Side-chain changes in a minibinder against a Gimesia panareensis protein

The starting design was a helical minibinder of 76 residues that sat with its fourth helix against the target, supported by parts of its second and third helices and a loop. The target was a carboxymuconolactone decarboxylase-like domain-containing protein from Gimesia panareensis, possibly represented by just one domain. All structures and effects on binding described here were computed, and none was measured.

Target sequence: MEFEIQTISTAPETIRETLVSVEGKYGFLPNLLGVMSTSPEVVSAYLKLGELFEQSSLSQLEQDLVLLTISVCNECGYCTAAHSTIARMHETPTEIINQIRTNQPISNSKLEALRNFTYEIVSSKGWPSEKCKSEFLSAGYSNHQALDVVLAVGMKILSNYTNHLAGTPVDRQFETAE

Starting binder sequence: NKFIEKVAKKAEKTAEKASKSGDNREFRIVMKELLAEFLKEAESPEEKEEIFKIFRKLFRERGLPMMFLQILYELQ

The predicted pose of the binder on its target:
């Protein structure tokens, strides 16, 4: 089973305008989207889920934490590199990024409750412990935000599993150290 | 620092002007050239770091962190 990294010119016509828009905004087309473009439906779903998750009431730091935690738990090297880099661009503290990448507790108790809830949702296939759920709520998160984490899990399954199937090479942009 | 204040003011003014066309390619080219110019003008590593901080914040606030990442990659 092989997946090529599609370009704007080789991708199905129905997704080309979308890929042009992404490339225009980023200045490059991430390899993930090139690989996903064999299925225009997966590209559209992934981008829409990302847009909706961005609109959640979670802060930028909390959103980065969630996306990175899911990718680490699913063992996706591509998305771990990508979300580590994006978090750095969003000025997430390096200590927090490293704790997530090495599956270590975060010293801030509220952020740790979010990290652990996210991790348990993924690792348990949606069956987090009663203790985990209780700590998430006690930290000040809501049922609405619990479902936003589920939304992010769905989004990252699309990318993490695509990268597992395709062996997607990490873009050089995501290997840049600051 | 008077130099860093000049950088911040010029970067914001340039970004505002370049964004009027709605052309992301033009915006990226203009901002990349301005960043490169200020990095050459910087007299210390500390000034270069402050310049990077200003531009990183500017791009993040405009919803363009990935474009800034690409600019950094191109300037290496």
């Amino acid at each position: 089973m092989e997946f090529e990294i599609q370009t704007i010119s080789t991708a199905p016509e129905t997704i080309r305008e979308t890929l042009v828009s992404v490339e225009g905004k980023y200045g490059f087309l991430p390899n993930l989207l090139g690989v996903m473009s064999t299925s225009p439906e997966v590209v559209s779903a992934y981008l829409k889920l990302g847009e909706l998750f961005e609109q959640s009431s979670l802060s930028q730091l909390e959103q980065d934490l969630v996306l990175l935690t899911i990718s680490v738990c699913n063992e996706c090297g591509y998305c771990t590199a990508a979300h580590s880099t994006i978090a750095r661009m969003h000025e997430t503290p390096t200590e927090i990024i490293n704790q997530i990448r090495t599956n270590q507790p975060i010293s801030n108790s509220k952020l740790e409750a979010l990290r652990n809830f996210t991790y348990e949702i993924v690792s348990s296939k949606g069956w987090p412990s009663e203790k985990c759920k209780s700590e998430f709520l006690s930290a000040g998160y809501s049922n609405h935000q619990a479902l936003d984490v589920v939304l992010a899990v769905g989004m990252k399954i699309l990318s993490n599993y695509t990268n597992h199937l395709a062996g997607t090479p990490v873009d050089r942009q995501f290997e840049t150290a600051e | 620092n008077k130099f860093i204040e000049k950088v911040a003011k010029k970067a914001e003014k340039t970004a505002e002007k370049a964004s009027k066309s709605g052309d992301n390619r033009e915006f990226r080219i203009v901002m990349k050239e301005l960043l490169a110019e200020f990095l050459k003008e910087a007299e210390s590593p500390e000034e270069k770091e402050e310049i990077f901080k200003i531009f990183r914040k500017l791009f993040r606030e405009r919803g363009l962190p990935m474009m800034f990442l690409q600019i950094l990659y191109e300037l290496q």

On the binder's fourth helix, M66 lay among target Y26, F28, I86 and F174, and L69 rested nearby. Binder Q70 formed a hydrogen bond with target Q173. The second helix met the target around G24 to G27, while the third offered two arginines to target E91. Each mutant was built from and compared with the best design up to that point, called the parent sequence. All mutations were in the binder.

The first mutant, R28→A, shortened a second-helix arginine that had rested on target G27. The predicted effect was neutral, and the parent sequence was kept. Alanine made no lasting contact, and small shifts appeared elsewhere, including a backbone hydrogen bond between binder M67 and target Y26. The arginine's contact was probably either minor or easily compensated.

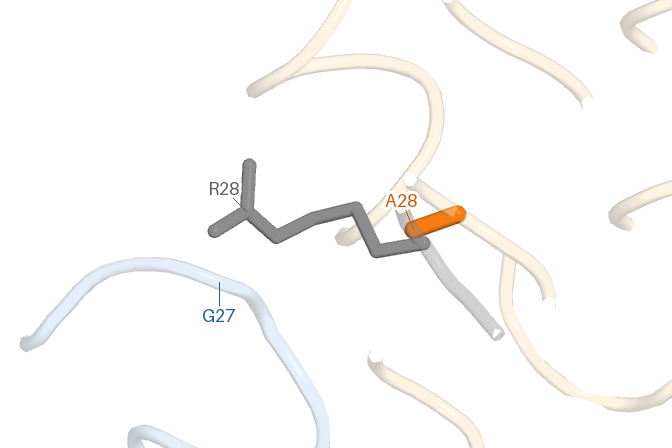
R28→A beside target G27, with the old side chain in gray, the new one in orange and target residues in blue. Each close-up shows one of several predicted models, with close polar atoms joined by dashes; the text goes by what most predictions agree on, which may be fewer bonds.

L69→R replaced a fourth-helix leucine that touched target T85, M89, Q173 and F174. The mutation was computed to be strongly unfavorable. Arginine formed a hydrogen bond to the backbone of target Q173, but it lost target F174 and came close to the like charge of target R88. Repulsion and poorer nonpolar packing probably outweighed the new bond.

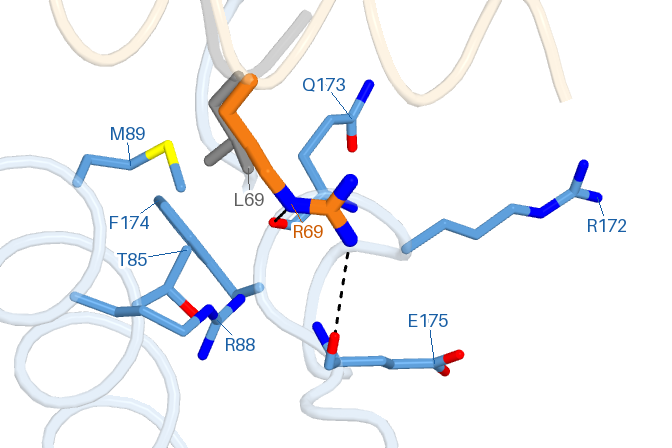
L69→R among target T85, R88, M89, Q173 and F174.

In the loop before the fourth helix, L64→V altered a residue lying against target K25. This mutant underperformed badly in silico. Valine still touched that lysine, so the contacts offered little explanation. Valine branches closer to the backbone than leucine, which may have suited the loop less well.

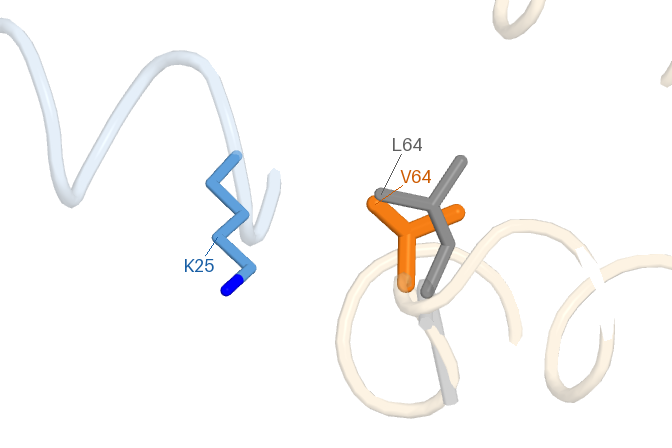
L64→V next to target K25.

The next mutant combined N24→M, at a second-helix position touching target G24 and K25, with M66→S, at the methionine among target Y26, F28, I86 and F174. By the model, it was far less likely to bind. No reliable arrangement of the complex emerged. A small polar serine would plausibly leave that hydrophobic patch unfilled, although the effects of the two mutations could not be separated.

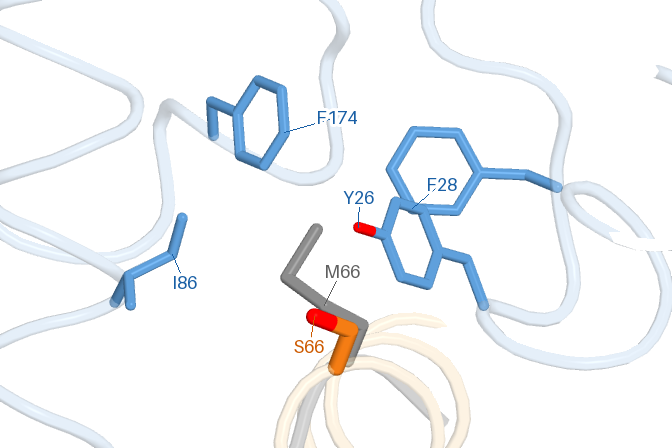
M66→S with target Y26, F28, I86 and F174.

P65→E and L69→I were made together in the fourth helix, where the proline had touched target H90 and the leucine target T85, M89, Q173 and F174. The predicted effect was sharply negative, and the binder could not be placed with confidence. Proline restricts the backbone and often suits the start of a helix, so its loss may have mattered, but this pair alone could not assign the cause.

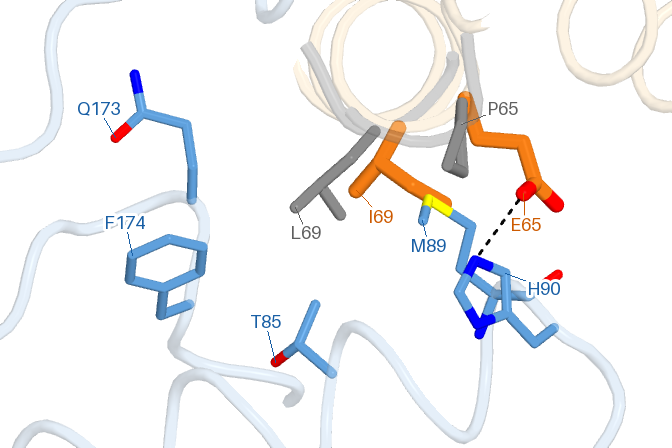
P65→E and L69→I with target T85, M89, H90, Q173 and F174.

L64→N, at the loop contact with target K25, was paired with M67→V, at a fourth-helix residue that only grazed target G24, K25 and Y26. The pair was expected to hurt binding greatly. Both new side chains settled on target Y26, while binder N24, R56 and L69 lost their packing against target G24, E91 and Q173, respectively. These scattered losses suggested a shift in how the binder sat, to which either mutation could have contributed.

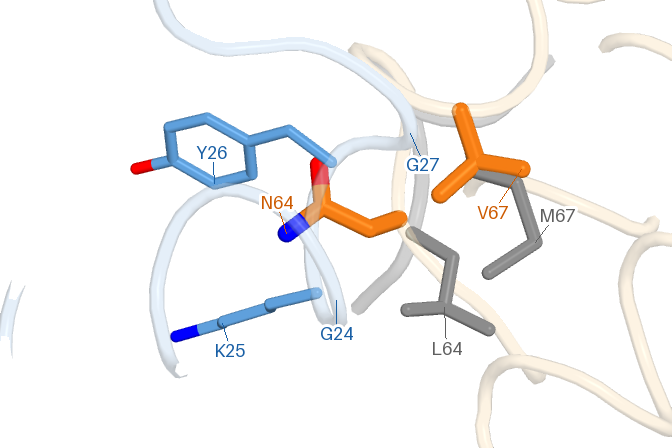
L64→N and M67→V near target G24, K25, Y26 and G27.

N24→Y put an aromatic ring in place of the asparagine on target G24 and K25. The mutant outperformed the starting design in silico and became the parent sequence. Tyrosine touched the same residues, so no new partner accounted for the gain. Its broad ring may have covered the exposed glycine backbone and the nonpolar stem of the lysine more fully.

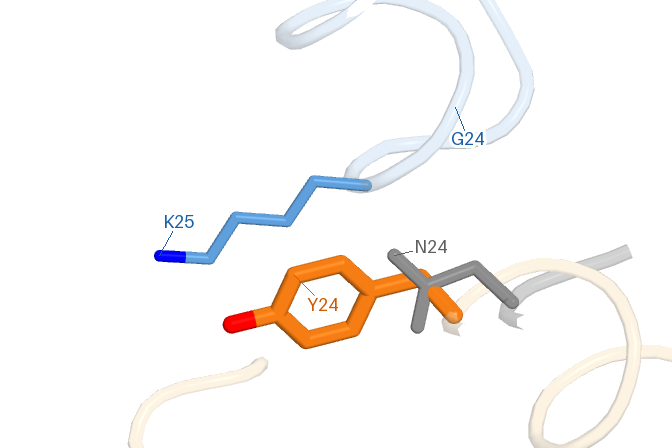
N24→Y against target G24 and K25.

With Y24 in place, R25→K changed the neighboring residue, which had only brushed target G24. Predicted binding was essentially unchanged, and the mutation was not kept. Lysine found no consistent partner, as seemed reasonable for an exchange that preserved charge at the edge of the interface.

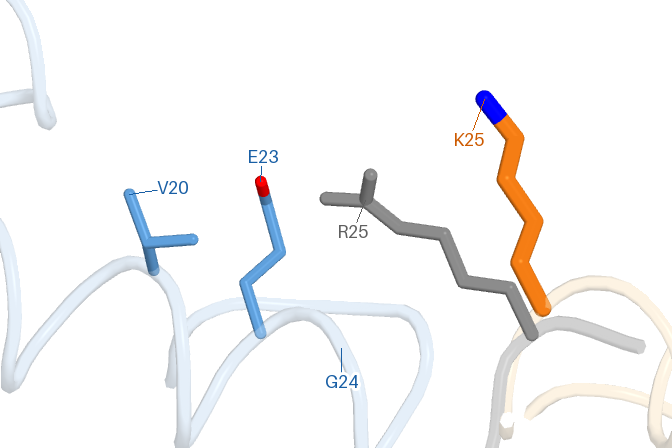
R25→K near target V20, E23 and G24.

R56→K was then combined with L69→I. The third-helix arginine had lain against target M89 and E91, with salt bridges to target E91 and E178, while the leucine touched target T85, M89, Q173 and F174. The combination was computed to be favorable, and both mutations joined Y24 in the parent sequence. Lysine kept the packing without the salt bridges, and isoleucine added target I86 to the leucine's partners. A closer nonpolar fit was a plausible reason, though neither mutation was tested alone. Since L69→I had also appeared in the unfavorable pair with P65→E, suspicion for that earlier result now fell more on the glutamate.

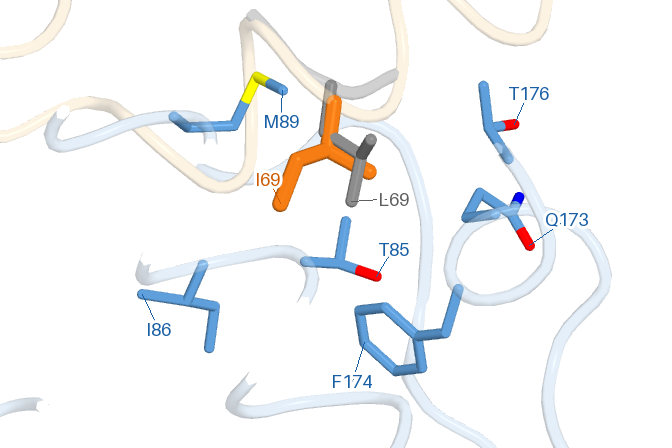
L69→I among target T85, I86, M89, Q173 and F174.

K56→Y replaced the new lysine, which rested on target M89 and E91. The model made this mutant much less likely to bind. Tyrosine kept target M89 and gained packing and a hydrogen bond with target H90, but no longer touched target E91. A flexible, positive side chain probably suited this acidic neighborhood better than a rigid, neutral ring, even without a steady salt bridge.

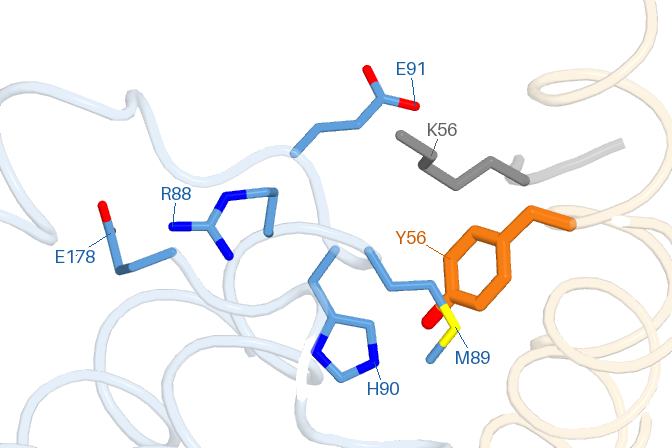
K56→Y with target M89, H90, E91 and E178.

L64→F enlarged the loop residue lying on target K25. The predicted effect was negative. Phenylalanine retained that contact, but two others present in the parent sequence disappeared: binder R60 with target Q60, and binder L72 with target M89. Taken with the valine result, this suggested that the position depended on leucine's shape as well as its hydrophobicity.

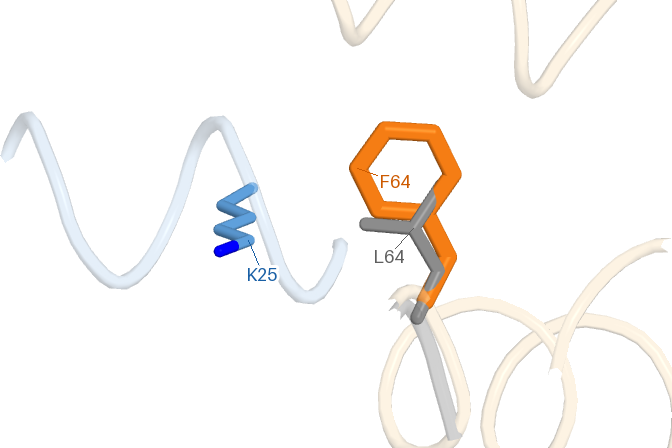
L64→F beside target K25.

M67→K introduced a charge where methionine had made only glancing contact with target K25 and Y26. It was expected to hurt severely, and the model found no convincing placement for the binder. So light a contact did not readily explain the loss. Repulsion from target K25, or the cost of partly burying a charge, may have been responsible.

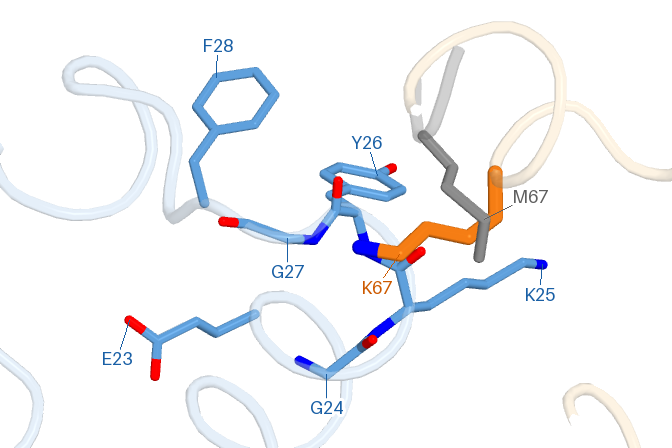
M67→K, laid onto the pose of the parent sequence, near target G24, K25, Y26 and G27.

Another mutant joined K56→V, at the contact with target M89 and E91, to M67→R, at the methionine skirting target K25 and Y26. It underperformed by a wide margin in silico, leaving no dependable pose to inspect. The result was consistent with a positive charge being unsuitable at binder position 67, although removing the lysine could also have contributed.

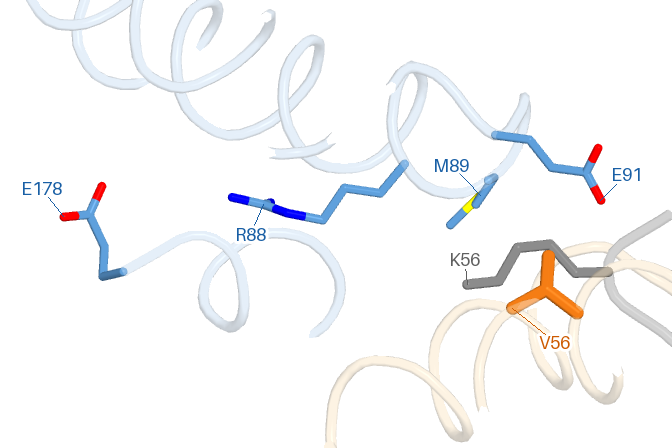
K56→V with target R88, M89, E91 and E178.

L64→V and L72→A shortened two leucines, one in the loop on target K25 and one in the fourth helix on target M89. Together they were computed to be highly unfavorable, and the binding geometry was uncertain. L64→V had already been very damaging alone in the starting design, so little could be inferred about the alanine.

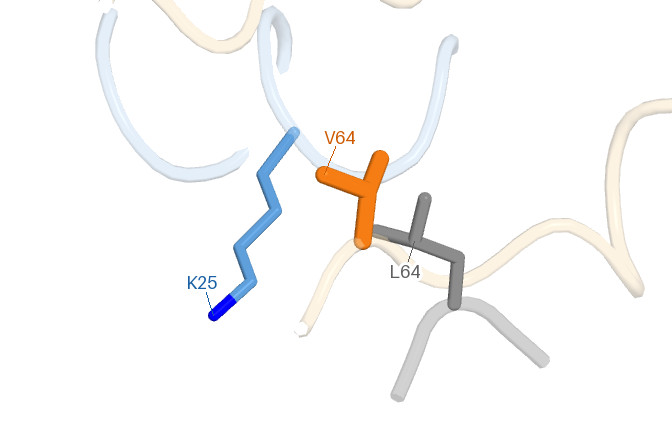
L64→V alongside target K25.

I69→G removed the side chain that touched target T85, I86, M89, Q173 and F174. The predicted effect was strongly negative. Glycine scarcely reached target M89, and binder F68 lost its contact with that residue, among other shifts. A new salt bridge between binder K56 and target E91 did not make up the difference. The mutation probably left a gap in the interface and may also have loosened the helix.

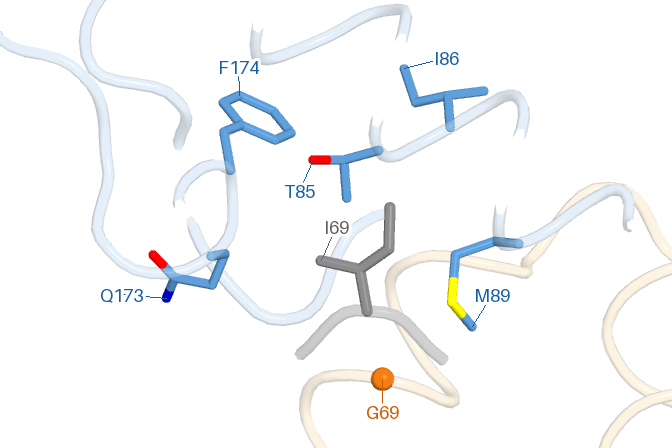
I69→G among target T85, I86, M89, Q173 and F174.

L72→I reshaped the leucine on target M89, while Q76→R changed the binder's terminal residue, which lay just within reach of target T176. By the model, this mutant was far less likely to bind. Its pose was too uncertain for contacts to explain why. Isoleucine's branching within the helix and the added charge were both possible causes.

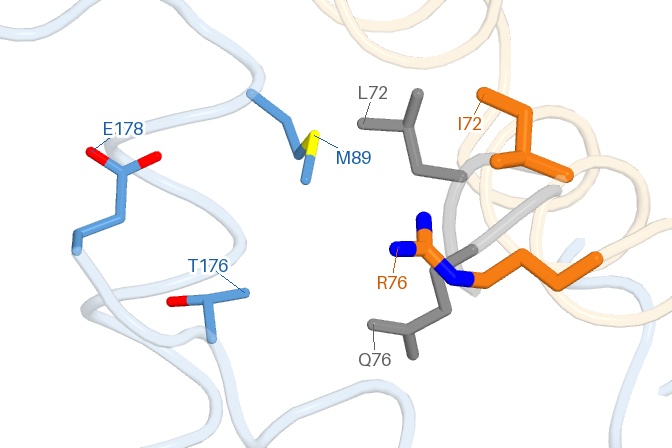
L72→I and Q76→R with target M89, T176 and E178.

The best design overall carried N24→Y, R56→K and L69→I. It far outperformed the starting design in silico, and its interface was predicted with confidence.

Final binder sequence: NKFIEKVAKKAEKTAEKASKSGDYREFRIVMKELLAEFLKEAESPEEKEEIFKIFKKLFRERGLPMMFIQILYELQ

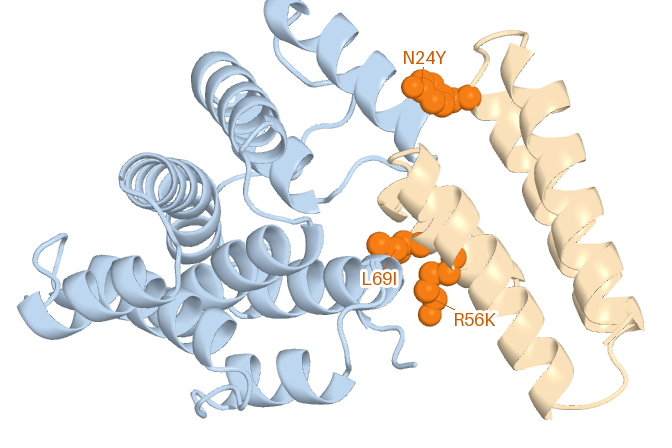
The final complex, with the target in pale blue, the binder in pale orange and the side chains changed by N24→Y, R56→K and L69→I as orange spheres.

For this target, the predictions favored a binder with a largely nonpolar face on its fourth helix. At its center, binder M66 lay among target Y26, F28, I86 and F174, and a branched aliphatic residue at position 69, isoleucine in the best design, covered target T85, I86, M89, Q173 and F174. Around them, binder P65 met target H90, binder F68 and L72 met target M89, and binder Q70 and Y73 engaged target Q173. Of these positions, only 69 was varied alone. On the flanks, the predictions favored tyrosine at binder position 24 and leucine at 64, both against target K25, with methionine retained at 67. Long, positive side chains at binder positions 56 and 60 faced target E91.

The predictions disfavored arginine or glycine at binder position 69, lysine at 67, tyrosine at 56, and valine or phenylalanine at 64. Replacing M66, P65 or L72 also looked risky, though only on the evidence of paired mutations, whereas R25→K and R28→A were tolerated. Overall, the model appeared to favor well-fitted packing over an added hydrogen bond or salt bridge gained at its expense.